The target is a DUF6966 domain-containing protein.

Target sequence: MMWKIEKILEEISILLEQNLASDWAHHIDKLRYRMNIKPDEAIVDIKGLFGGMGSLNDLVLSRNGVPLKDENNKLNELRKELYVSIRHIIK

Starting nanobody, numbered sequentially along the chain: EVQLVESGGGLVQPGGSLTLSCAASGSIASFFYMAWYRQAPGKKRELVAGISSGGLSRYMDSVKGRFTISRDNAKNSVYLQMNSLRAEDTAVYYCTAKQYDGPSGEAVRYWGQGTLVTVSS

Computed backbone of the complex, before any changes:
């Protein structure tokens, strides 16, 4: 389960980096580090990604003002996989 | 201190090929992300391709199918195989890498000095 979460975060990070969202990629990379060091705290922080406005759930990948259909579909798939994985790790 | 050194740039005709290499020194720790950026005169630096330590790679659309990024984790090195080169690929290519700062857990990004690729007849 934890290994699956790390792989999902890795995929999200490189997708974000490639698509003009490097600040978000930086945030995800910090969570990946914390997964290795203090996984219980990291899970709480990862749950915060599914908060309201300004969270990862609100992020739309765009280029020159145009949303990127395939990339956003992939991001949505990864967000759903992450949500399911962390929901099963209930504190 | 971490240093990234690019090599393999040069002058090539359209349709030609080049392989860029980047070797990291000054750190025993591996890099969780390595990438190639490029910058043409008068333009902003753009991400060409990136690769994670786990081997996941992504490319900008204009180079997909023509360029291949790869890495050698044991050598802390990243490579960019560039095929079917076009005039639009002319730029200074920069290697970049990210690793964690152990005490703080911050992701730190390093940049190389760049290598010039010129695609011209």
């Amino acid at each position: 389960m934890m290994w699956k979460i790390e792989k999902i975060l890795e995929e999200i990070s490189i997708l974000l980096e490639q698509n003009l969202a490097s600040d978000w990629a930086h945030h995800i990379d910090k969570l990946r580090y914390r997964m290795n060091i203090k996984p219980d705290e990291a899970i709480v922080d990862i749950k915060g990604l599914f908060g309201g406005m300004g969270s990862l759930n609100d992020l739309v990948l765009s280029r020159n003002g145009v949303p990127l259909k395939d990339e956003n579909n992939k991001l949505n798939e990864l967000r759903k996989e992450l949500y399911v994985s962390i929901r099963h790790i209930i504190k | 201190e971490v240093q990234l050194v690019e090599s393999g740039g040069g002058l090539v005709q359209p349709g030609g090929s080049l392989t860029l290499s980047c070797a990291a020194s000054g750190s025993i720790a591996s890099f969780f992300y390595m990438a190639w950026y490029r910058q043409a005169p008068g333009k902003k630096r753009e991400l060409v391709a990136g690769i994670s330590s786990g081997g996941l790679s992504r490319y900008m659309d204009s180079v997909k199918g023509r360029f291949t990024i790869s890495r050698d984790n044991a050598k802390n090195s990243v490579y960019l195989q560039m095929n079917s080169l076009r005039a639009e690929d002319t730029a200074v290519y920069y290697c970049t890498a990210k690793q964690y700062d152990g005490p703080s857990g911050e992701a730190v990004r390093y940049w190389g000095q760049g290598t010039l690729v010129t695609v011209s007849s």

Every structure and binding outcome here is predicted by computation, not measured.

The binder's Ala107, in CDR3, only grazes the target's His26. If A107N were made, would binding suffer?

Prediction: Yes, binding is expected to suffer, and the starting sequence remains the working design. The variant has no reliable pose, so its contacts cannot explain the loss. A larger, polar side chain may fit poorly here.

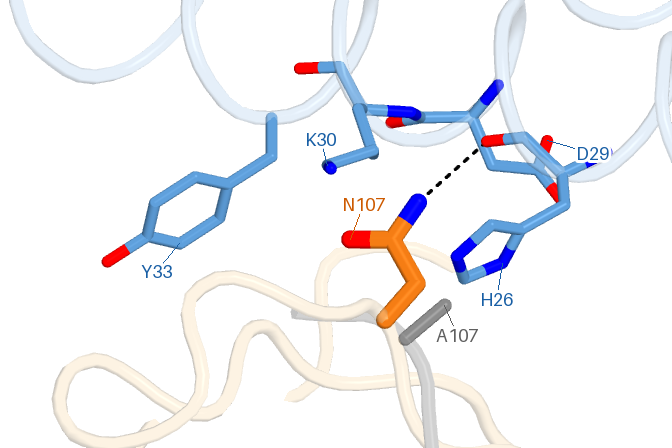
A107N is shown near target His26, Asp29, Lys30 and Tyr33, with the old side chain gray, the new one orange and target residues blue. Throughout, dashed lines are the polar contacts of just the one model drawn; some don't hold up in repeat predictions, and the text doesn't count them.

In CDR2, the binder's Gly54 makes slight contact with the target's Glu10. What does G54S do to the interaction?

Prediction: It greatly tightens the modelled interaction, and G54S enters the working design. Ser54 hydrogen-bonds to the target's Lys7 and Glu10. Its small hydroxyl can both donate and accept hydrogen bonds, which probably suits this pair of opposite charges.

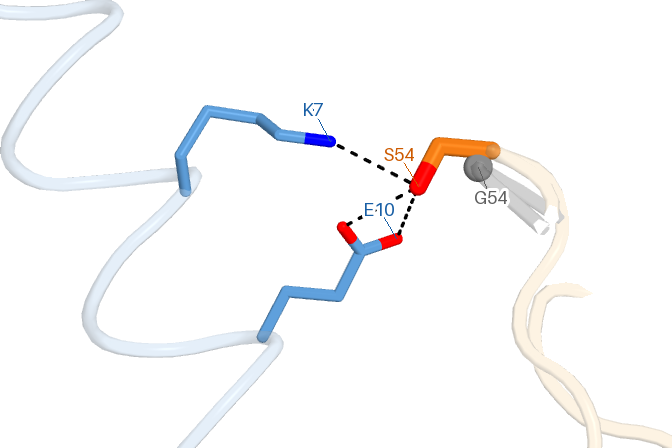
G54S is shown beside target Lys7 and Glu10.

The binder's Arg109, in CDR3, forms a salt bridge with the target's Glu17. How does the R109H variant compare with the working design in affinity?

Prediction: Its predicted affinity falls far short, so Arg109 stays. No dependable binding arrangement emerges. Histidine is shorter than arginine and mostly uncharged at neutral pH, so it probably cannot sustain the salt bridge.

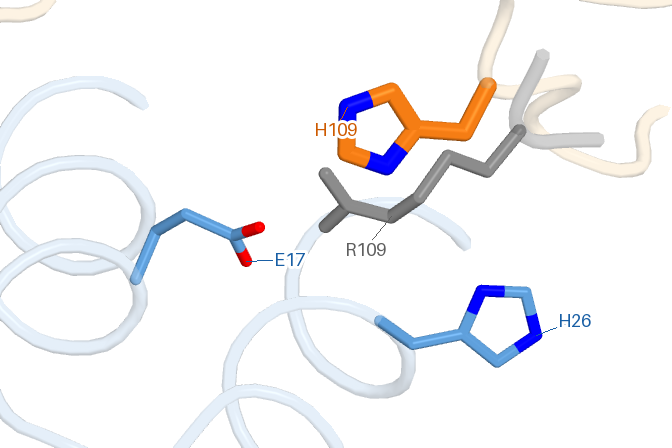
R109H is shown with target Glu17 and His26.

Also in CDR3, the binder's Glu106 lies against the target's Lys30 and forms a salt bridge with it. What is the consequence of E106K for target engagement?

Prediction: Much weaker engagement is expected, and the edit is dropped. Lys106 finds no lasting contact with the target. Reversing the charge likely turns an attraction into a repulsion between two lysines.

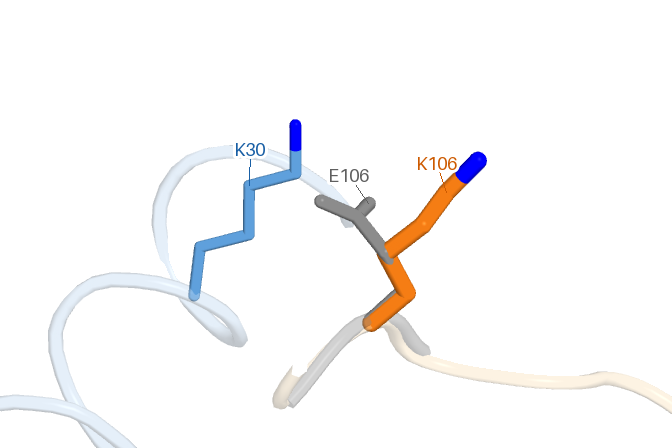
E106K is shown next to target Lys30.

The binder's Ser52, in CDR2, rests against the target's Glu10 and hydrogen-bonds to it. How would S52A change engagement?

Prediction: It leaves computed engagement about the same, and the working design keeps Ser52. Alanine gives up the hydrogen bond but touches both Glu10 and Ile14 of the target. The added nonpolar contact may make up for the lost polar one.

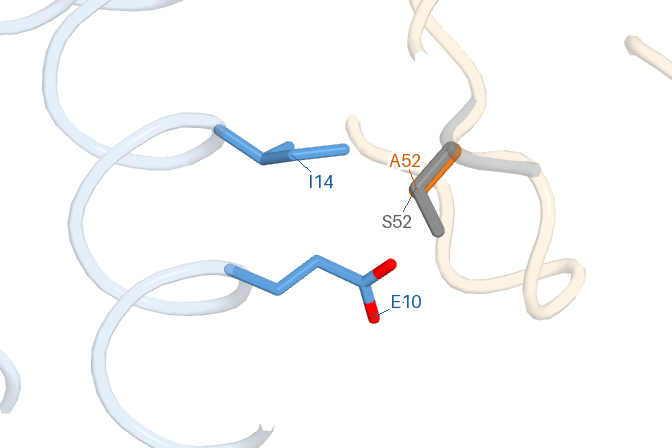
S52A is shown with target Glu10 and Ile14.

The binder's Arg58, in CDR2, lies across the target's Ile14, Leu15 and Gln18, while binder Arg109 pairs with target Glu17. If R58V and R109Y were made together, would binding suffer?

Prediction: Yes, predicted binding would suffer badly, and neither edit is kept. The variant cannot be placed on the target with confidence. Valine lacks arginine's reach and tyrosine lacks its charge, but this pairing cannot show how much each edit costs.

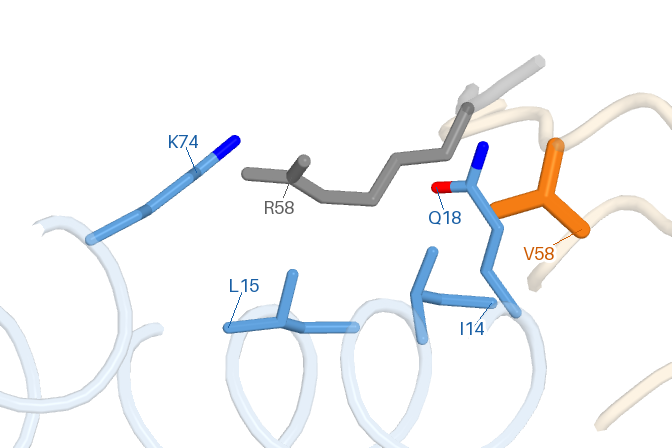
R58V is shown with target Ile14, Leu15, Gln18 and Lys74.

The binder's Ser54 hydrogen-bonds to the target's Lys7 and Glu10. What does S54H do to the interaction?

Prediction: It loosens the modelled interaction, so serine stays. His54 presses against target Glu10 and still hydrogen-bonds to it, but the bond to Lys7 is gone. The bulky ring seems less suited to this polar spot than a small hydroxyl.

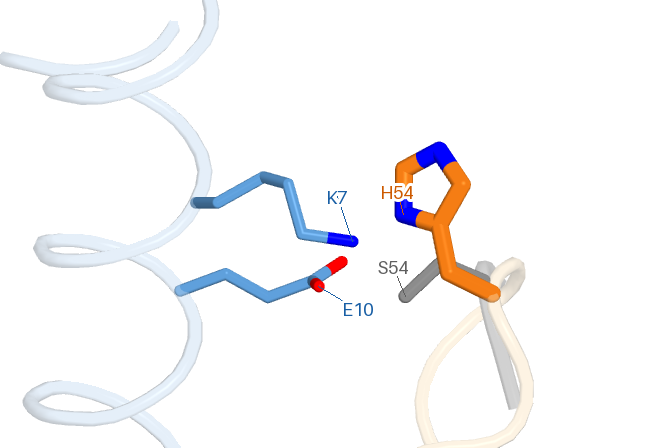
S54H is shown beside target Lys7 and Glu10.

Next door in CDR2, the binder's Ser53 just brushes the target's Glu10. How does the S53K variant compare with the working design in affinity?

Prediction: It outperforms the working design in predicted affinity, and S53K is carried forward alongside G54S. Lys53 still only brushes target Glu10, so direct contacts do not explain the gain. Longer-range attraction to the target's acidic Glu10 and Glu11 is one possibility.

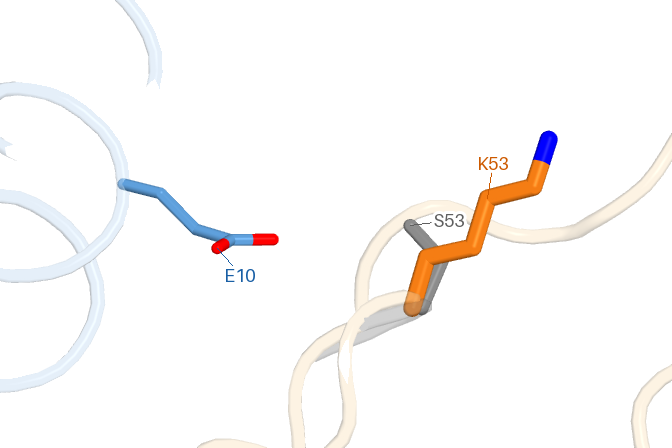
S53K is shown near target Glu10.

The binder's Tyr33, in CDR1, sits against the target's Ile14 and Glu17. What follows from Y33F for target engagement?

Prediction: Far weaker engagement is expected, and the tyrosine is retained. The variant yields no trustworthy pose. Phenylalanine lacks only the hydroxyl, which suggests that this group matters, although no hydrogen bond from it to the target appears in the working design.

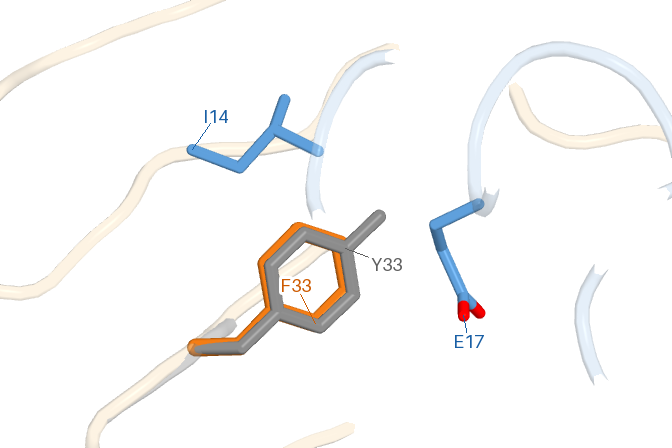
The binder's Y33F edit is shown with target Ile14 and Glu17.

In CDR3, the binder's Tyr100 leans on the target's Asp29 and Tyr33 and hydrogen-bonds to the backbone of that aspartate. How would Y100F change engagement?

Prediction: It sharply weakens computed engagement, so Tyr100 stays. Phe100 touches the same two target residues but loses the hydrogen bond. Because the ring contacts survive, the hydroxyl's bond to the target backbone looks like an important anchor.

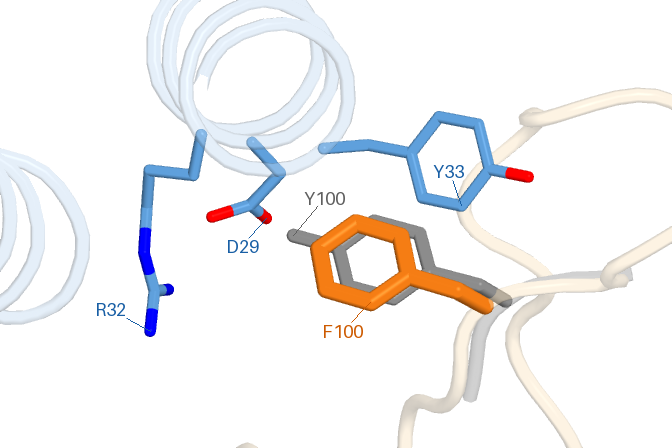
Y100F is shown with target Asp29, Arg32 and Tyr33.

The binder's Gly50, in CDR2, has only glancing contact with the target's Ile14 and Gln18. If G50S were made, would binding suffer?

Prediction: Yes, binding is predicted to suffer greatly, and Gly50 remains. Ser50 contacts target Ile14 and hydrogen-bonds to target Gln18. Elsewhere, the backbone of binder Ser54 gains a hydrogen bond to target Glu10, and binder Glu106 settles against target Lys30. However, the binder's Tyr33 loses its contact with target Ile14. The added side chain may crowd that ring away, at a cost the new contacts do not repay.

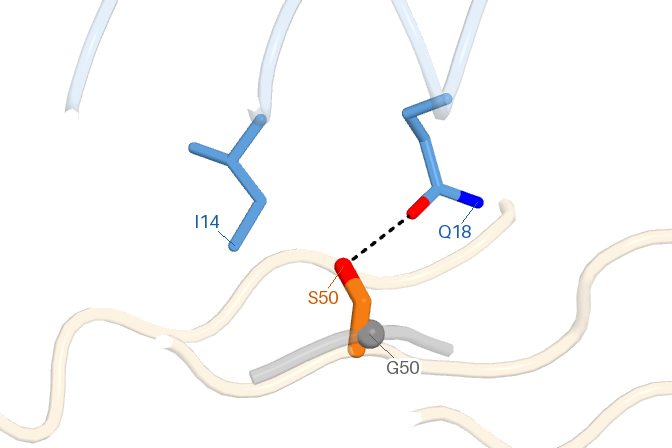
G50S is shown beside target Ile14 and Gln18.

The ring of the binder's Tyr33 meets the target's Ile14 and Glu17. What does Y33W do to the interaction?

Prediction: It severely loosens the modelled interaction and is set aside. No pose is reliable enough to read new contacts from. Tryptophan is larger and places its polar group differently. Taken with Y33F, this suggests that the position needs tyrosine's particular shape and hydroxyl.

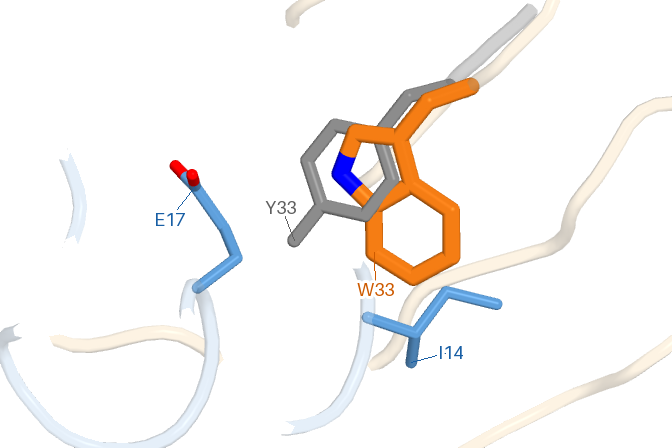
The binder's Y33W edit is shown with target Ile14 and Glu17.

The binder's Ser52 sits close against the target's Glu10, sharing a hydrogen bond with it. How does the S52H variant compare with the working design in affinity?

Prediction: It falls far below in computed affinity, so Ser52 is kept. The binder adopts a different pose, in which His52 has no consistent partner on the target. Since alanine is tolerated here, the ring's bulk is a likelier cause than the missing hydroxyl.

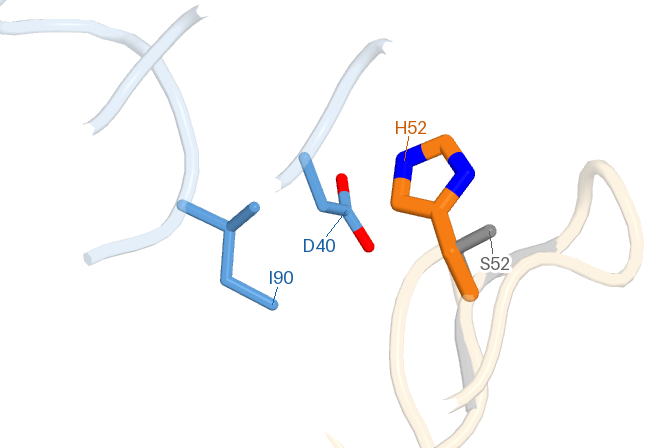
S52H is shown with target Asp40 and Ile90, with the old binder laid onto the new pose.

The binder's Arg58 stretches over the target's Ile14, Leu15 and Gln18. What is the consequence of R58E for target engagement?

Prediction: Much weaker engagement is expected, and arginine stays. The variant has no well-defined placement. Glutamate offers less nonpolar length to cover this patch, and it brings a negative charge toward a target helix already rich in glutamates. Either could contribute.

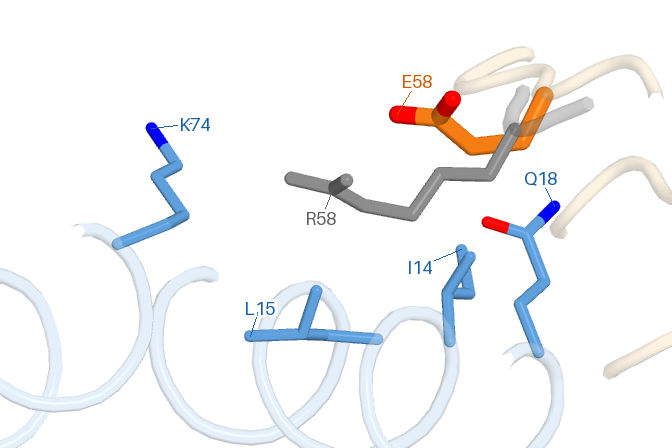
R58E is shown with target Ile14, Leu15, Gln18 and Lys74.

In CDR3, binder Ala107 lightly touches target His26, and binder Arg109 forms a salt bridge with target Glu17. How would A107P and R109K together change engagement?

Prediction: They strengthen predicted engagement, and both join S53K and G54S in the working design. Pro107 nestles against the target's His26, Asp29 and Lys30, while Lys109 preserves the salt bridge. The binder's framework Tyr37 gains a hydrogen bond to target Glu17, and binder Glu106 gains one to target His26 along with close contact with target Lys30. Proline may stiffen the loop in a useful shape, but neither edit is tested alone, so the credit belongs to the pair.

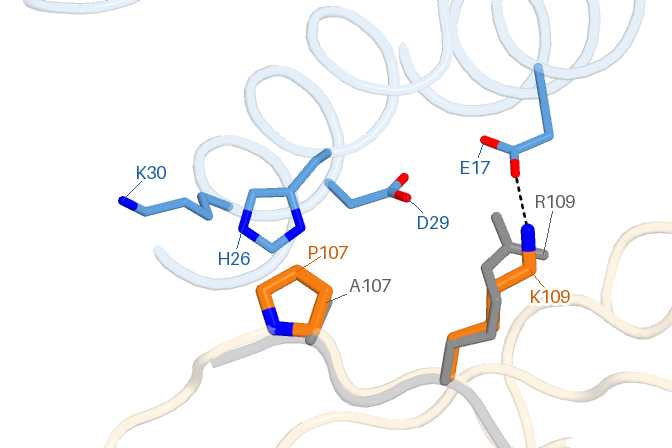
A107P and R109K are shown with target Glu17, His26, Asp29 and Lys30.

The binder's Pro107 now rests against the target's His26, Asp29 and Lys30. If P107L were made, would binding suffer?

Prediction: Yes, modelled binding would suffer heavily, so proline stays. No convincing pose is found. Leucine removes proline's backbone constraint and projects farther. Together with A107N, this suggests that the position prefers a compact residue.

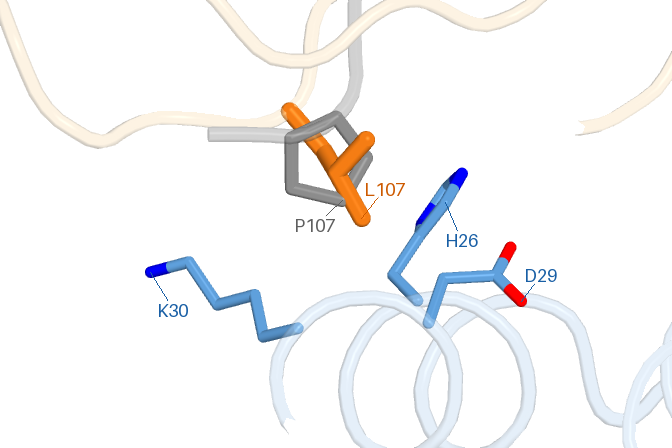
P107L is shown with target His26, Asp29 and Lys30.

Back in CDR2, the binder's Arg58 covers the target's Ile14, Leu15 and Gln18. What does R58Y do to the interaction?

Prediction: It greatly loosens the computed interaction and is not adopted. The binder's placement becomes uncertain. A rigid ring appears to be no substitute for arginine, whose length, flexibility and positive charge may all matter here.

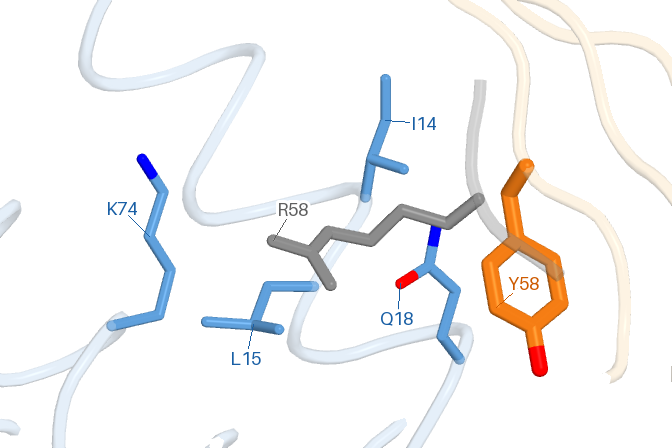
R58Y is shown with target Ile14, Leu15, Gln18 and Lys74.

Binder Ser52 touches and hydrogen-bonds to target Glu10. Binder Tyr100 contacts the target's Asp29 and Tyr33 and bonds to the Asp29 backbone. How does a variant with S52N and Y100R compare with the working design in affinity?

Prediction: Its expected affinity falls far short, and both edits are dropped. There is no dependable pose to inspect. Asparagine may be too large for its spot, and arginine is unlikely to reproduce tyrosine's ring and hydroxyl, but the two effects cannot be separated.

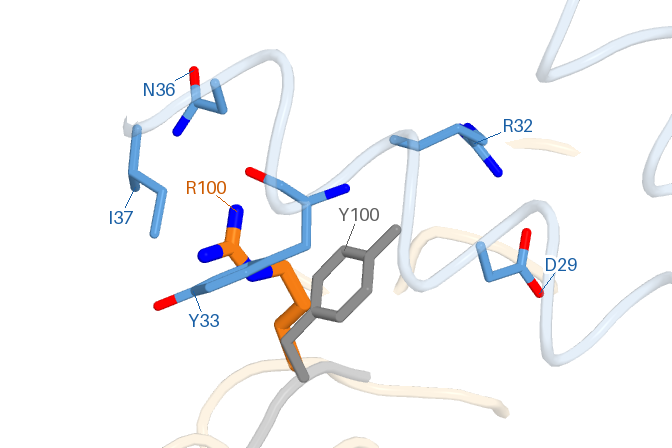
Y100R is shown with target Asp29, Arg32, Tyr33, Asn36 and Ile37, with the variant laid onto the earlier design's pose.

The binder's Leu56, in CDR2, lies against the target's Glu11 and Ile14. What follows from L56V for target engagement?

Prediction: Essentially no change in engagement is expected, and Leu56 stays. Val56 reaches the same two target residues, and binder Ser54 regains a hydrogen bond to target Lys7 that the working design no longer shows. A smaller hydrophobic side chain seems sufficient here.

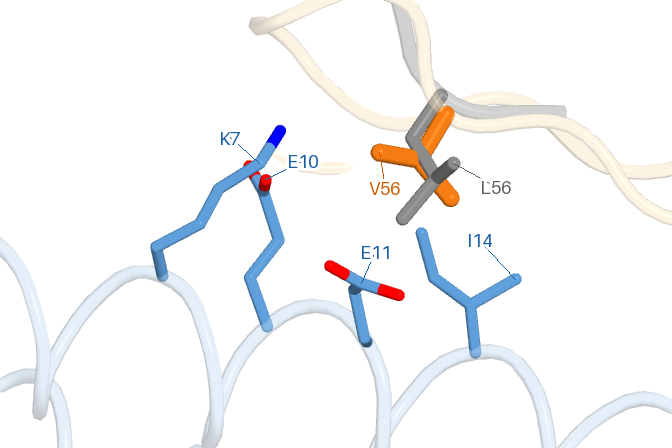
L56V is shown with target Lys7, Glu10, Glu11 and Ile14.

The best design overall carries S53K, G54S, A107P and R109K. It is predicted to bind far better than the starting nanobody, and its interface is modelled with confidence.

Final sequence: EVQLVESGGGLVQPGGSLTLSCAASGSIASFFYMAWYRQAPGKKRELVAGISKSGLSRYMDSVKGRFTISRDNAKNSVYLQMNSLRAEDTAVYYCTAKQYDGPSGEPVKYWGQGTLVTVSS

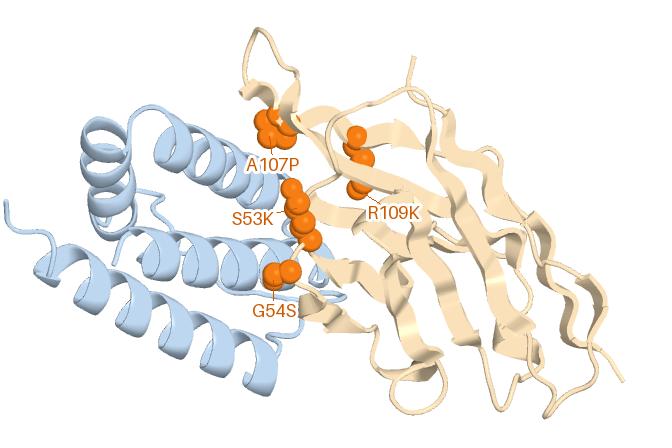
The whole final complex is shown with the target pale blue, the binder pale orange and the side chains that differ from the start as orange spheres.

The predictions favor a binder that covers the target's helical surface around Ile14 and complements the charges nearby. Facing target Glu10, they favor small binder residues: serine or alanine at 52 and serine at 54. Lysine at binder position 53 helps, though it makes little contact. Around target Ile14, the preferred binder residues are tyrosine at 33, leucine or valine at 56 and the long arginine at 58, with glycine at 50 apparently leaving them room.

In the binder's CDR3, the predictions favor Tyr100 with its hydroxyl on the backbone of target Asp29, an acidic residue at 106 opposite target Lys30, a compact residue at 107, and a long, positive side chain at 109 for target Glu17. Proline and lysine are the best pair tried at those last two positions. Binder Lys98 also forms salt bridges with target Glu17 and Asp29, and binder Phe32 touches that aspartate. From the framework, Tyr37 bonds to target Glu17, and Leu47 meets target Glu17 and Gln18. No variant tests these four binder positions.

The changes to avoid in the binder, according to the predictions, are replacing Tyr33 or Tyr100 even with phenylalanine, exchanging Arg58 for an acidic or aromatic residue, reversing the charge at 106 and removing it at 109. Extra bulk is also disfavored, as with serine at 50, histidine at 52 or 54, and asparagine or leucine at 107, even where it adds contacts.